Tuning a helical minibinder against a plant DUF538 protein

A patch of exposed strands and loops poses a mixed chemical problem. Its hydrophobic side chains invite burial, but polar side chains and backbone groups lie among them, and these are costly to take out of water without a hydrogen-bonding partner. A helical minibinder faced such a patch on a DUF538 family protein from vascular plants.

Target sequence: MADQDLKKDAVVWKGPESLKQAISLLEEFKLPGGLLPLEEVIEVGYVKATGYMWITTAKKIEHNFAKIKKLVSYSTSIHGFLSDKKIAKLQGVKAKELLIWAPVGQIMADADDAVKSVHFKSFAGITKTFPTEAFALGE

Starting binder: NEKERIRMLVEWLVKFLDALKKEGISYQNIPDEEYAEYLAQIKAKLGESPEGKKRFEEILKKYQ

Predicted structure:
Amino acid sequence: MADQDLKKDAVVWKGPESLKQAISLLEEFKLPGGLLPLEEVIEVGYVKATGYMWITTAKKIEHNFAKIKKLVSYSTSIHGFLSDKKIAKLQGVKAKELLIWAPVGQIMADADDAVKSVHFKSFAGITKTFPTEAFALGE
Amino acid sequence: NEKERIRMLVEWLVKFLDALKKEGISYQNIPDEEYAEYLAQIKAKLGESPEGKKRFEEILKKYQ
Repeated sequence: MADQDLKKDAVVWKGPESLKQAISLLEEFKLPGGLLPLEEVIEVGYVKATGYMWITTAKKIEHNFAKIKKLVSYSTSIHGFLSDKKIAKLQGVKAKELLIWAPVGQIMADADDAVKSVHFKSFAGITKTFPTEAFALGE
Repeated sequence: NEKERIRMLVEWLVKFLDALKKEGISYQNIPDEEYAEYLAQIKAKLGESPEGKKRFEEILKKYQ
């Protein structure tokens, strides 16, 4: 699918303040705001009709989620589709598993309103489950 | 130990190749750059030893 088609009718926020908008979108969809501990954000875009979200940053980062001892890398180009408690078709996020970087294709919170766990799913269908508090803002 | 590491990498490789096949994607021409890199990483890690390299090649033949 052409990139320009995906971004049709998007709301776009630019500059480092735009990270706040990405966090607000995550929380609107009942996802923890700390899932994207990004730095030097250039742009955030969001398409309400489809849920498509993209984030552009100046540099790749690696973040250690201390409570779960999991190292996650974030590319300069991150995108996916937001829906209730879910990011699907996620690109630009990888988790270090033992010796290799595995792409994270989907992140999903628990189905009910008592969101206690977050599930990371790879392309291969391998799912890892973590407590929601591991991804609190400021971690 | 080395044998446990190879076994785990083989398990991941098989699951990945099964997922590609289920989606109709040839492992020889993976469109998604991140998934192509993932296969390359598994190949490189298994290839650090003759046993791992042999196992990689044997598995890939089953998906040709």

All structures here were modelled, and every statement about binding is a prediction drawn from the modelled interface, with nothing measured.

The binder's first helix lay against target Leu98, Ile100, Phe123 and Ile126, and its second ran past target Lys94 and the stretch from Leu99 to Pro103. Each candidate carried mutations in the binder and was compared with the incumbent, the best design up to that point.

The first candidate was F16Y+E23D+Q41R. Binder Phe16 and Glu23 had rested on target Phe123, while Gln41 had touched target Ile100 and Trp101 and hydrogen-bonded to the Trp101 backbone. Its predicted affinity came out far behind the incumbent's. The model could not place it reliably on the target. An added hydroxyl, a shortened acid or a disrupted backbone bond could each have been responsible.

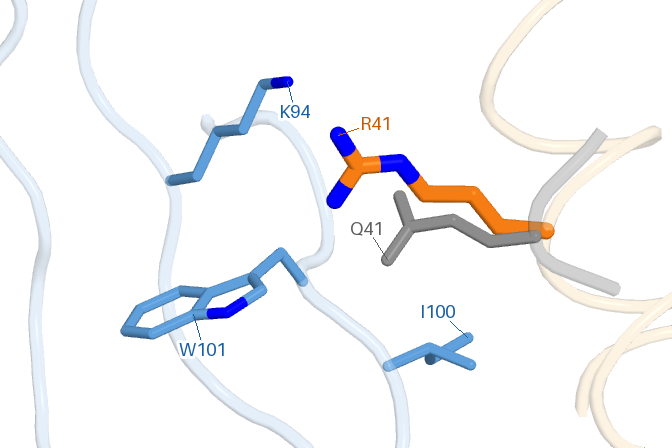
Q41R near target Lys94, Ile100 and Trp101, with the old side chain in gray, the new one in orange and target residues in blue. Only one of the repeated predictions is pictured each time, with dashes for its possible hydrogen bonds; the text follows the consensus of the predictions, so the two can differ.

In K15S+L20I+Q41H, the binder's Lys15 had lain against target Ile126, Leu20 against target Phe123, and Gln41 against the Trp101 backbone. The mutations were predicted to destabilize the complex severely, and no dependable binding geometry emerged. Serine lacks lysine's long hydrocarbon stem, isoleucine branches close to the helix, and histidine holds its polar atoms in a rigid ring, so all three might have fitted poorly.

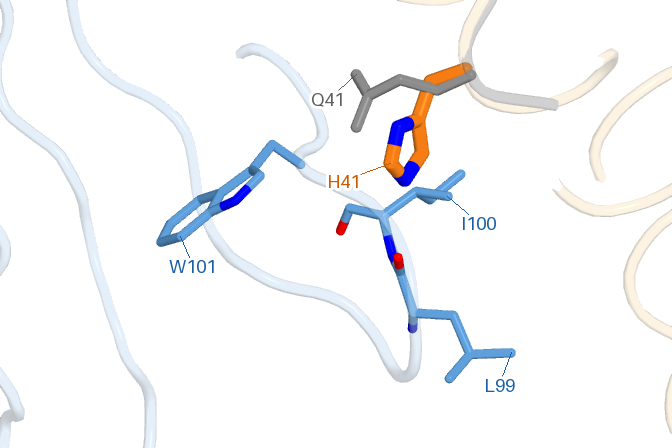
Q41H, laid onto the earlier design's pose, with target Leu99, Ile100 and Trp101.

Y35A replaced a ring on the binder's second helix that had contacted target Pro103 and Phe123. Predicted binding after this mutation was much weaker, and the binder's position became uncertain. Because only one residue changed, the lesson was clearer: a methyl group probably could not cover the hydrophobic surface that the ring had covered.

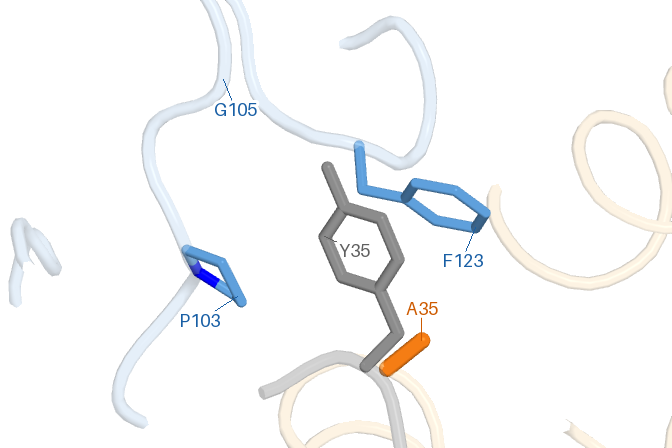
Y35A with target Pro103, Gly105 and Phe123.

Next came A19G+L20K+E34G. Binder Ala19 had touched target Phe123 and Ala124, and Leu20 had touched Phe123. Glu34 had lain along target Gln91, Lys94 and Pro103, with a hydrogen bond to the Gly92 backbone. This binder was expected to bind far less tightly, and it found no convincing pose. Glycines tend to loosen helices, and lysine brought a charge to a hydrophobic contact, though the blame could not be divided.

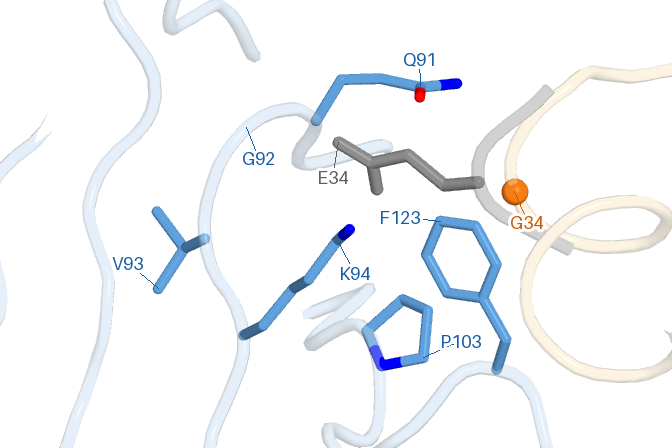
E34G with target Gln91, Gly92, Val93, Lys94, Pro103 and Phe123.

L20F+Y38N changed the binder leucine beside target Phe123 and the tyrosine that spanned target Ile100, Ala102 and Pro103. Against the incumbent, its computed affinity fell far short, with no trustworthy arrangement of the complex. Small, polar asparagine seemed a poor cover for that nonpolar stretch, but phenylalanine could also have crowded position 20.

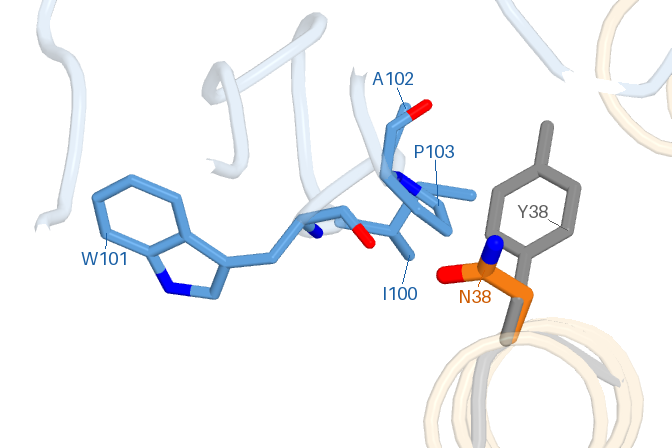
Y38N, laid onto the earlier design's pose, with target Ile100, Trp101, Ala102 and Pro103.

In R5L+Y38F, binder Arg5 had made no lasting contact with the target, and Tyr38 had covered target Ile100, Ala102 and Pro103. The pair was predicted to stabilize the complex, and this candidate became the incumbent. Leu5 now reached target Leu98, and Phe38 kept the tyrosine's partners. Binder Leu9 also gained Leu98, and Trp12 gained target Ala102. A wider hydrophobic patch around Leu98 was a plausible cause, although neither mutation was tested alone.

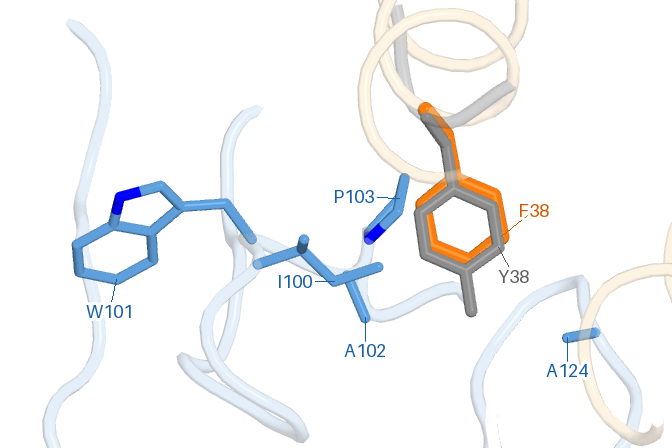
Y38F with target Ile100, Trp101, Ala102, Pro103 and Ala124.

Y35W enlarged the binder ring that sat on target Pro103 and Phe123. Binding after the mutation was computed to be weaker. Trp35 held on to Phe123 but no longer touched Pro103, suggesting that, among these particular neighbours, the larger ring fitted less well.

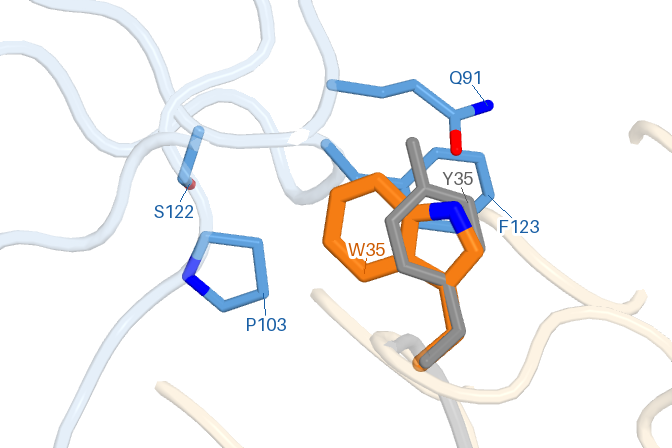
Y35W with target Gln91, Pro103, Ser122 and Phe123.

D32K+K45R altered a binder loop aspartate that had hydrogen-bonded to target Gln91 and a lysine that had leaned on target Ile100. With these mutations, the binder was expected to hold less tightly. Lys32 had no steady partner, while Arg45 touched target Leu99 and Ile100, and binder Ile42 also reached Ile100. The extra packing may not have repaid the lost hydrogen bond.

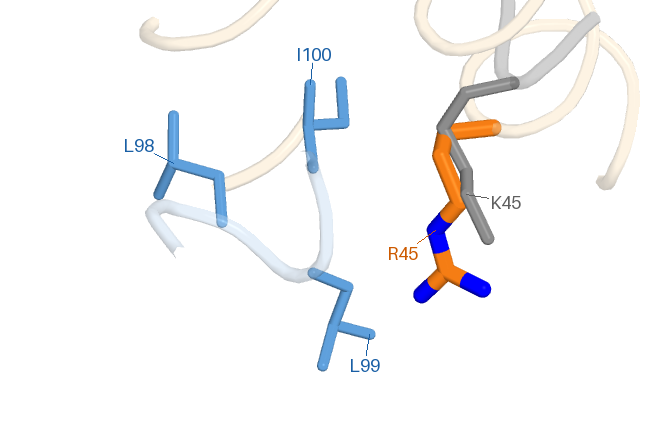
K45R with target Leu98, Leu99 and Ile100.

E34L put leucine in place of the binder glutamate that had bonded to the target's Gly92 backbone and rested against Lys94. Its predicted affinity came out well below the incumbent's, and the complex could not be modelled with confidence. A leucine side chain can neither form hydrogen bonds nor offset a nearby positive charge, which probably made it unsuitable for this polar corner.

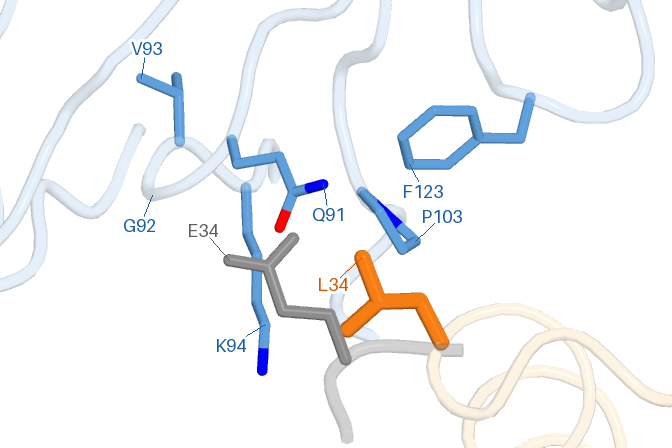
E34L with target Gln91, Gly92, Val93, Lys94, Pro103 and Phe123.

E34D shortened that same glutamate, the partner of target Gly92 and Lys94, by one carbon. The mutation left the predicted stability of the complex about unchanged, so the incumbent stayed. Asp34 gave up the backbone bond but stayed against Lys94 and formed a salt bridge with it. Read alongside the leucine result, this suggested that an acidic group mattered more than its exact partner.

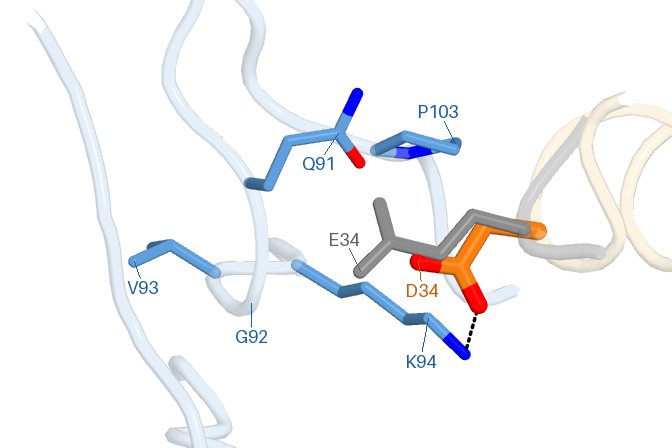
E34D with target Gln91, Gly92, Val93, Lys94 and Pro103.

In L9R+F16W, binder Leu9 had nestled against target Leu98 and Ile100, and Phe16 against target Phe123. Predicted binding afterwards was much weaker. Yet Arg9 kept both partners and added a hydrogen bond to the Leu98 backbone, Trp16 spread over target Pro103, Phe123 and Ala124, and binder Glu34 reached Pro103. These contacts did not explain the loss. Burying a charge or crowding a large ring might have carried a hidden cost.

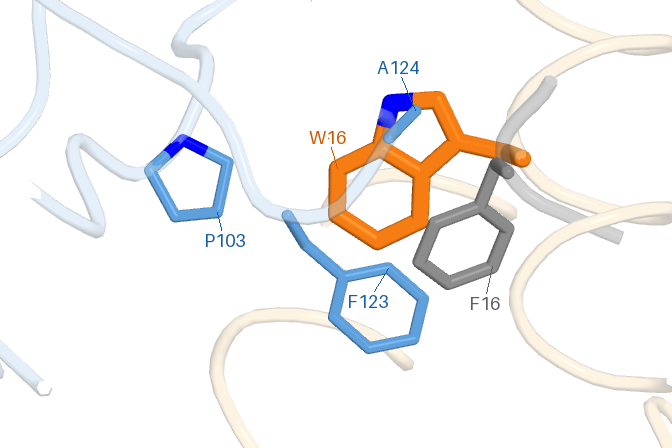
F16W with target Pro103, Phe123 and Ala124.

A19Q+D32F changed the binder alanine touching target Phe123 and the aspartate bonded to target Gln91. The binder was expected to bind less tightly. Gln19 still met Phe123, but Phe32 made no persistent contact. The missing loop hydrogen bond was again a possible reason, as was the extra polar bulk beside Phe123.

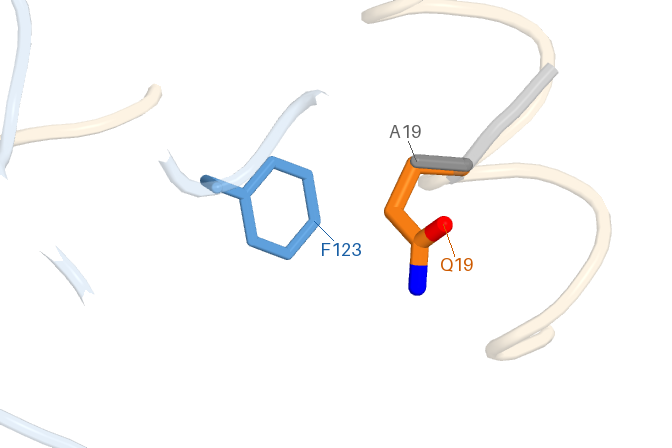
A19Q with target Phe123.

D32N+Y35W+F38Y combined three mutations. Binder Asp32 had bonded to target Gln91, Tyr35 had touched target Pro103 and Phe123, and Phe38 had covered target Ile100, Ala102 and Pro103. Its predicted affinity came out ahead, making it the new incumbent. Asn32 kept the hydrogen bond, Trp35 touched only Phe123, and the restored Tyr38 kept the same partners. Binder Glu34 gained Pro103, while Leu9 lost target Leu98 and Trp12 lost Ala102. The contacts offered no clear account of the gain. Y35W had been unfavorable alone, so either its effect depended on its neighbours or the other mutations outweighed it.

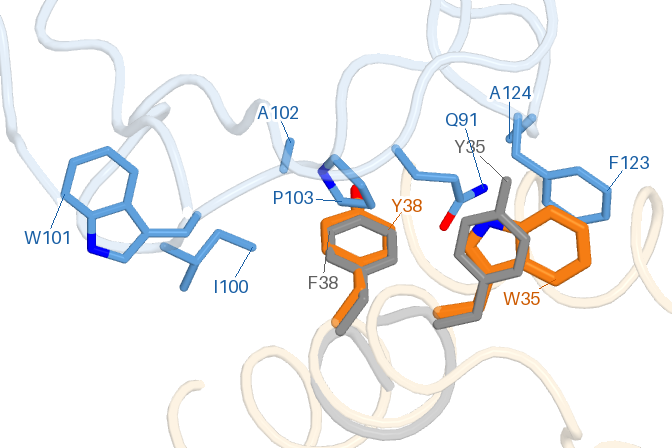
F38Y and Y35W with target Gln91, Ile100, Trp101, Ala102, Pro103, Phe123 and Ala124.

F16Y+E23D+Q41E revisited the binder's Phe16 and Glu23, both on target Phe123, and Gln41, which bonded to the target's Trp101 backbone. The set was predicted to destabilize the complex greatly, leaving no reliable pose. Glutamate resembles glutamine in shape but lacks its hydrogen-bond donor. However, F16Y and E23D had also been in the first candidate and could have accounted for both losses.

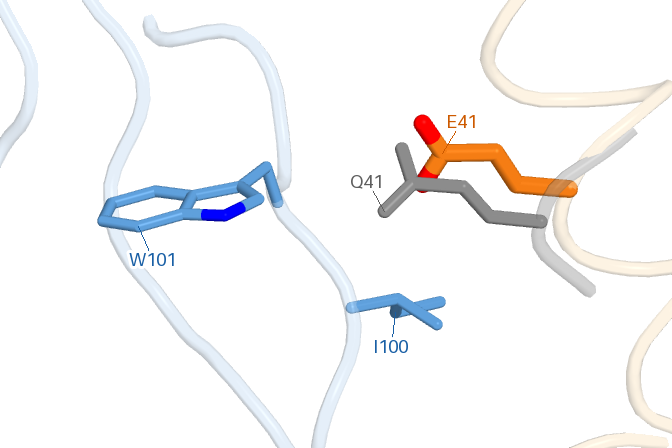
Q41E with target Ile100 and Trp101.

In E37F+Q41I, binder Glu37 had formed a salt bridge with target Lys94, and Gln41 had touched target Ile100 and bonded to the Trp101 backbone. Computed binding was far weaker, and the binder's placement was unresolved. Neither nonpolar side chain could reproduce the polar interaction it replaced, which was the likely cost.

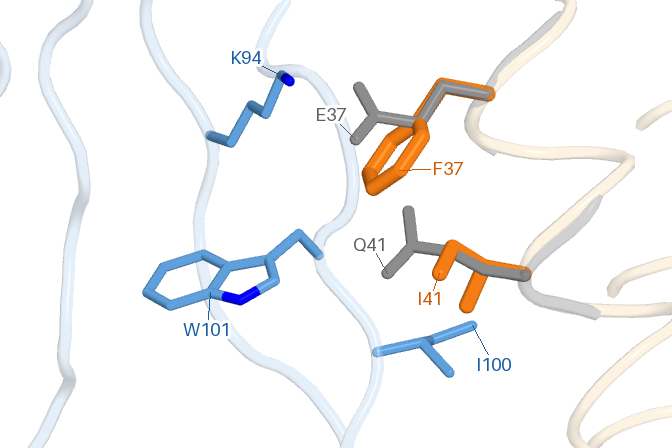
Q41I and E37F, laid onto the earlier design's pose, with target Lys94, Ile100 and Trp101.

E37G+Q41M replaced the same binder partners of target Lys94 and Trp101. This binder was expected to bind much less tightly, again without a credible pose. Methionine offered glutamine's reach without its amide, and glycine removed the charge altogether. Both candidates pointed to the value of this polar pair without showing which member mattered more.

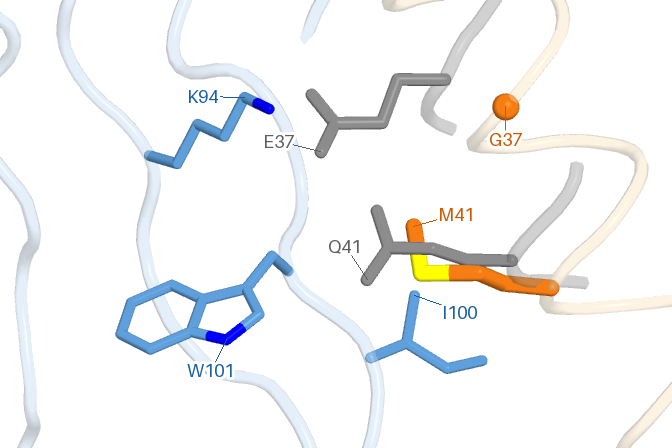
Q41M and E37G with target Lys94, Ile100 and Trp101.

W12A removed a large binder ring that had contacted target Glu97, Leu98, Ile100 and Ile126. Its predicted affinity surpassed the incumbent's, and it took over. Ala12 only grazed Leu98, while binder Leu9 regained its contact with that residue. The tryptophan may have been propping the helix away from a better fit, a reminder that a residue can touch many partners and still be a burden.

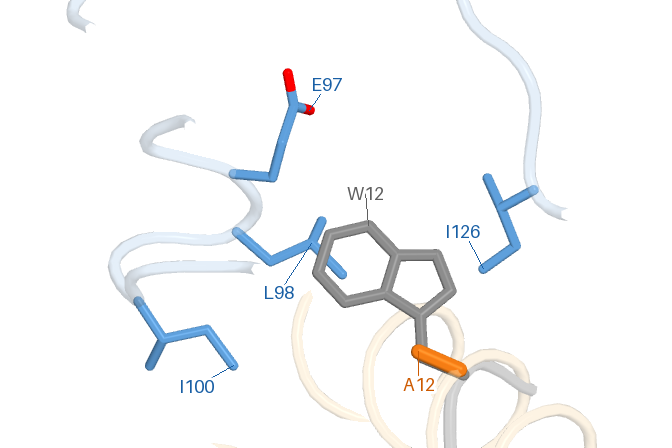
W12A with target Glu97, Leu98, Ile100 and Ile126.

That design was the best overall. It carried R5L+W12A+D32N+Y35W, had a confidently modelled interface, and was predicted to bind far better than the starting binder.

Final binder: NEKELIRMLVEALVKFLDALKKEGISYQNIPNEEWAEYLAQIKAKLGESPEGKKRFEEILKKYQ

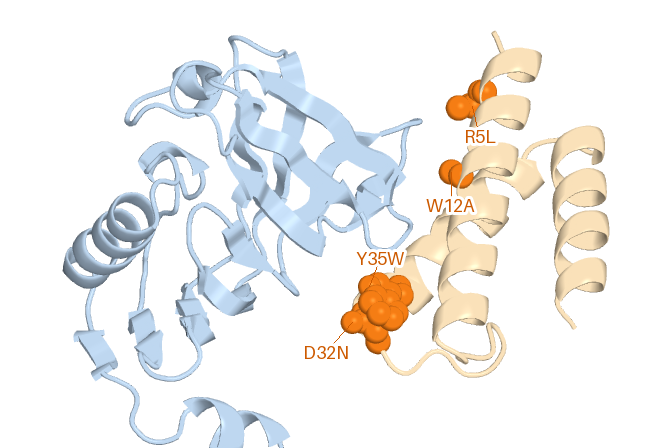
The whole final complex, with the target in pale blue, the binder in pale orange and the side chains that differ from the start as orange spheres.

For this target, the predictions favored hydrophobic cover with a few well-placed polar groups. Target Leu98 suited aliphatic side chains, supplied by binder Leu5, Met8 and Leu9, with a small residue at position 12. Target Phe123 was enclosed by binder Phe16, Ala19, Leu20, Glu23 and an aromatic ring at 35, where the choice of tyrosine or tryptophan appeared to depend on context. Tyrosine or phenylalanine at binder position 38 covered target Ile100, Ala102 and Pro103, while the stems of binder Lys15 and Lys45 lay on target Ile126 and on Leu99 and Ile100, respectively.

Among polar positions, the predictions favored an acid at binder 34, near target Gly92 and Lys94. They were also consistent with keeping Glu37 for Lys94 and Gln41 for the Trp101 backbone, though neither was changed alone. Aspartate or asparagine at binder 32 could reach target Gln91, but that bond was not among the final design's contacts. The clearest things to avoid were alanine at 35, leucine at 34 and the bulky tryptophan at 12. Combined mutations also cast suspicion on a small polar residue at 38 and on positive charges at 9 or 20, where the binder met the target's hydrophobic surface.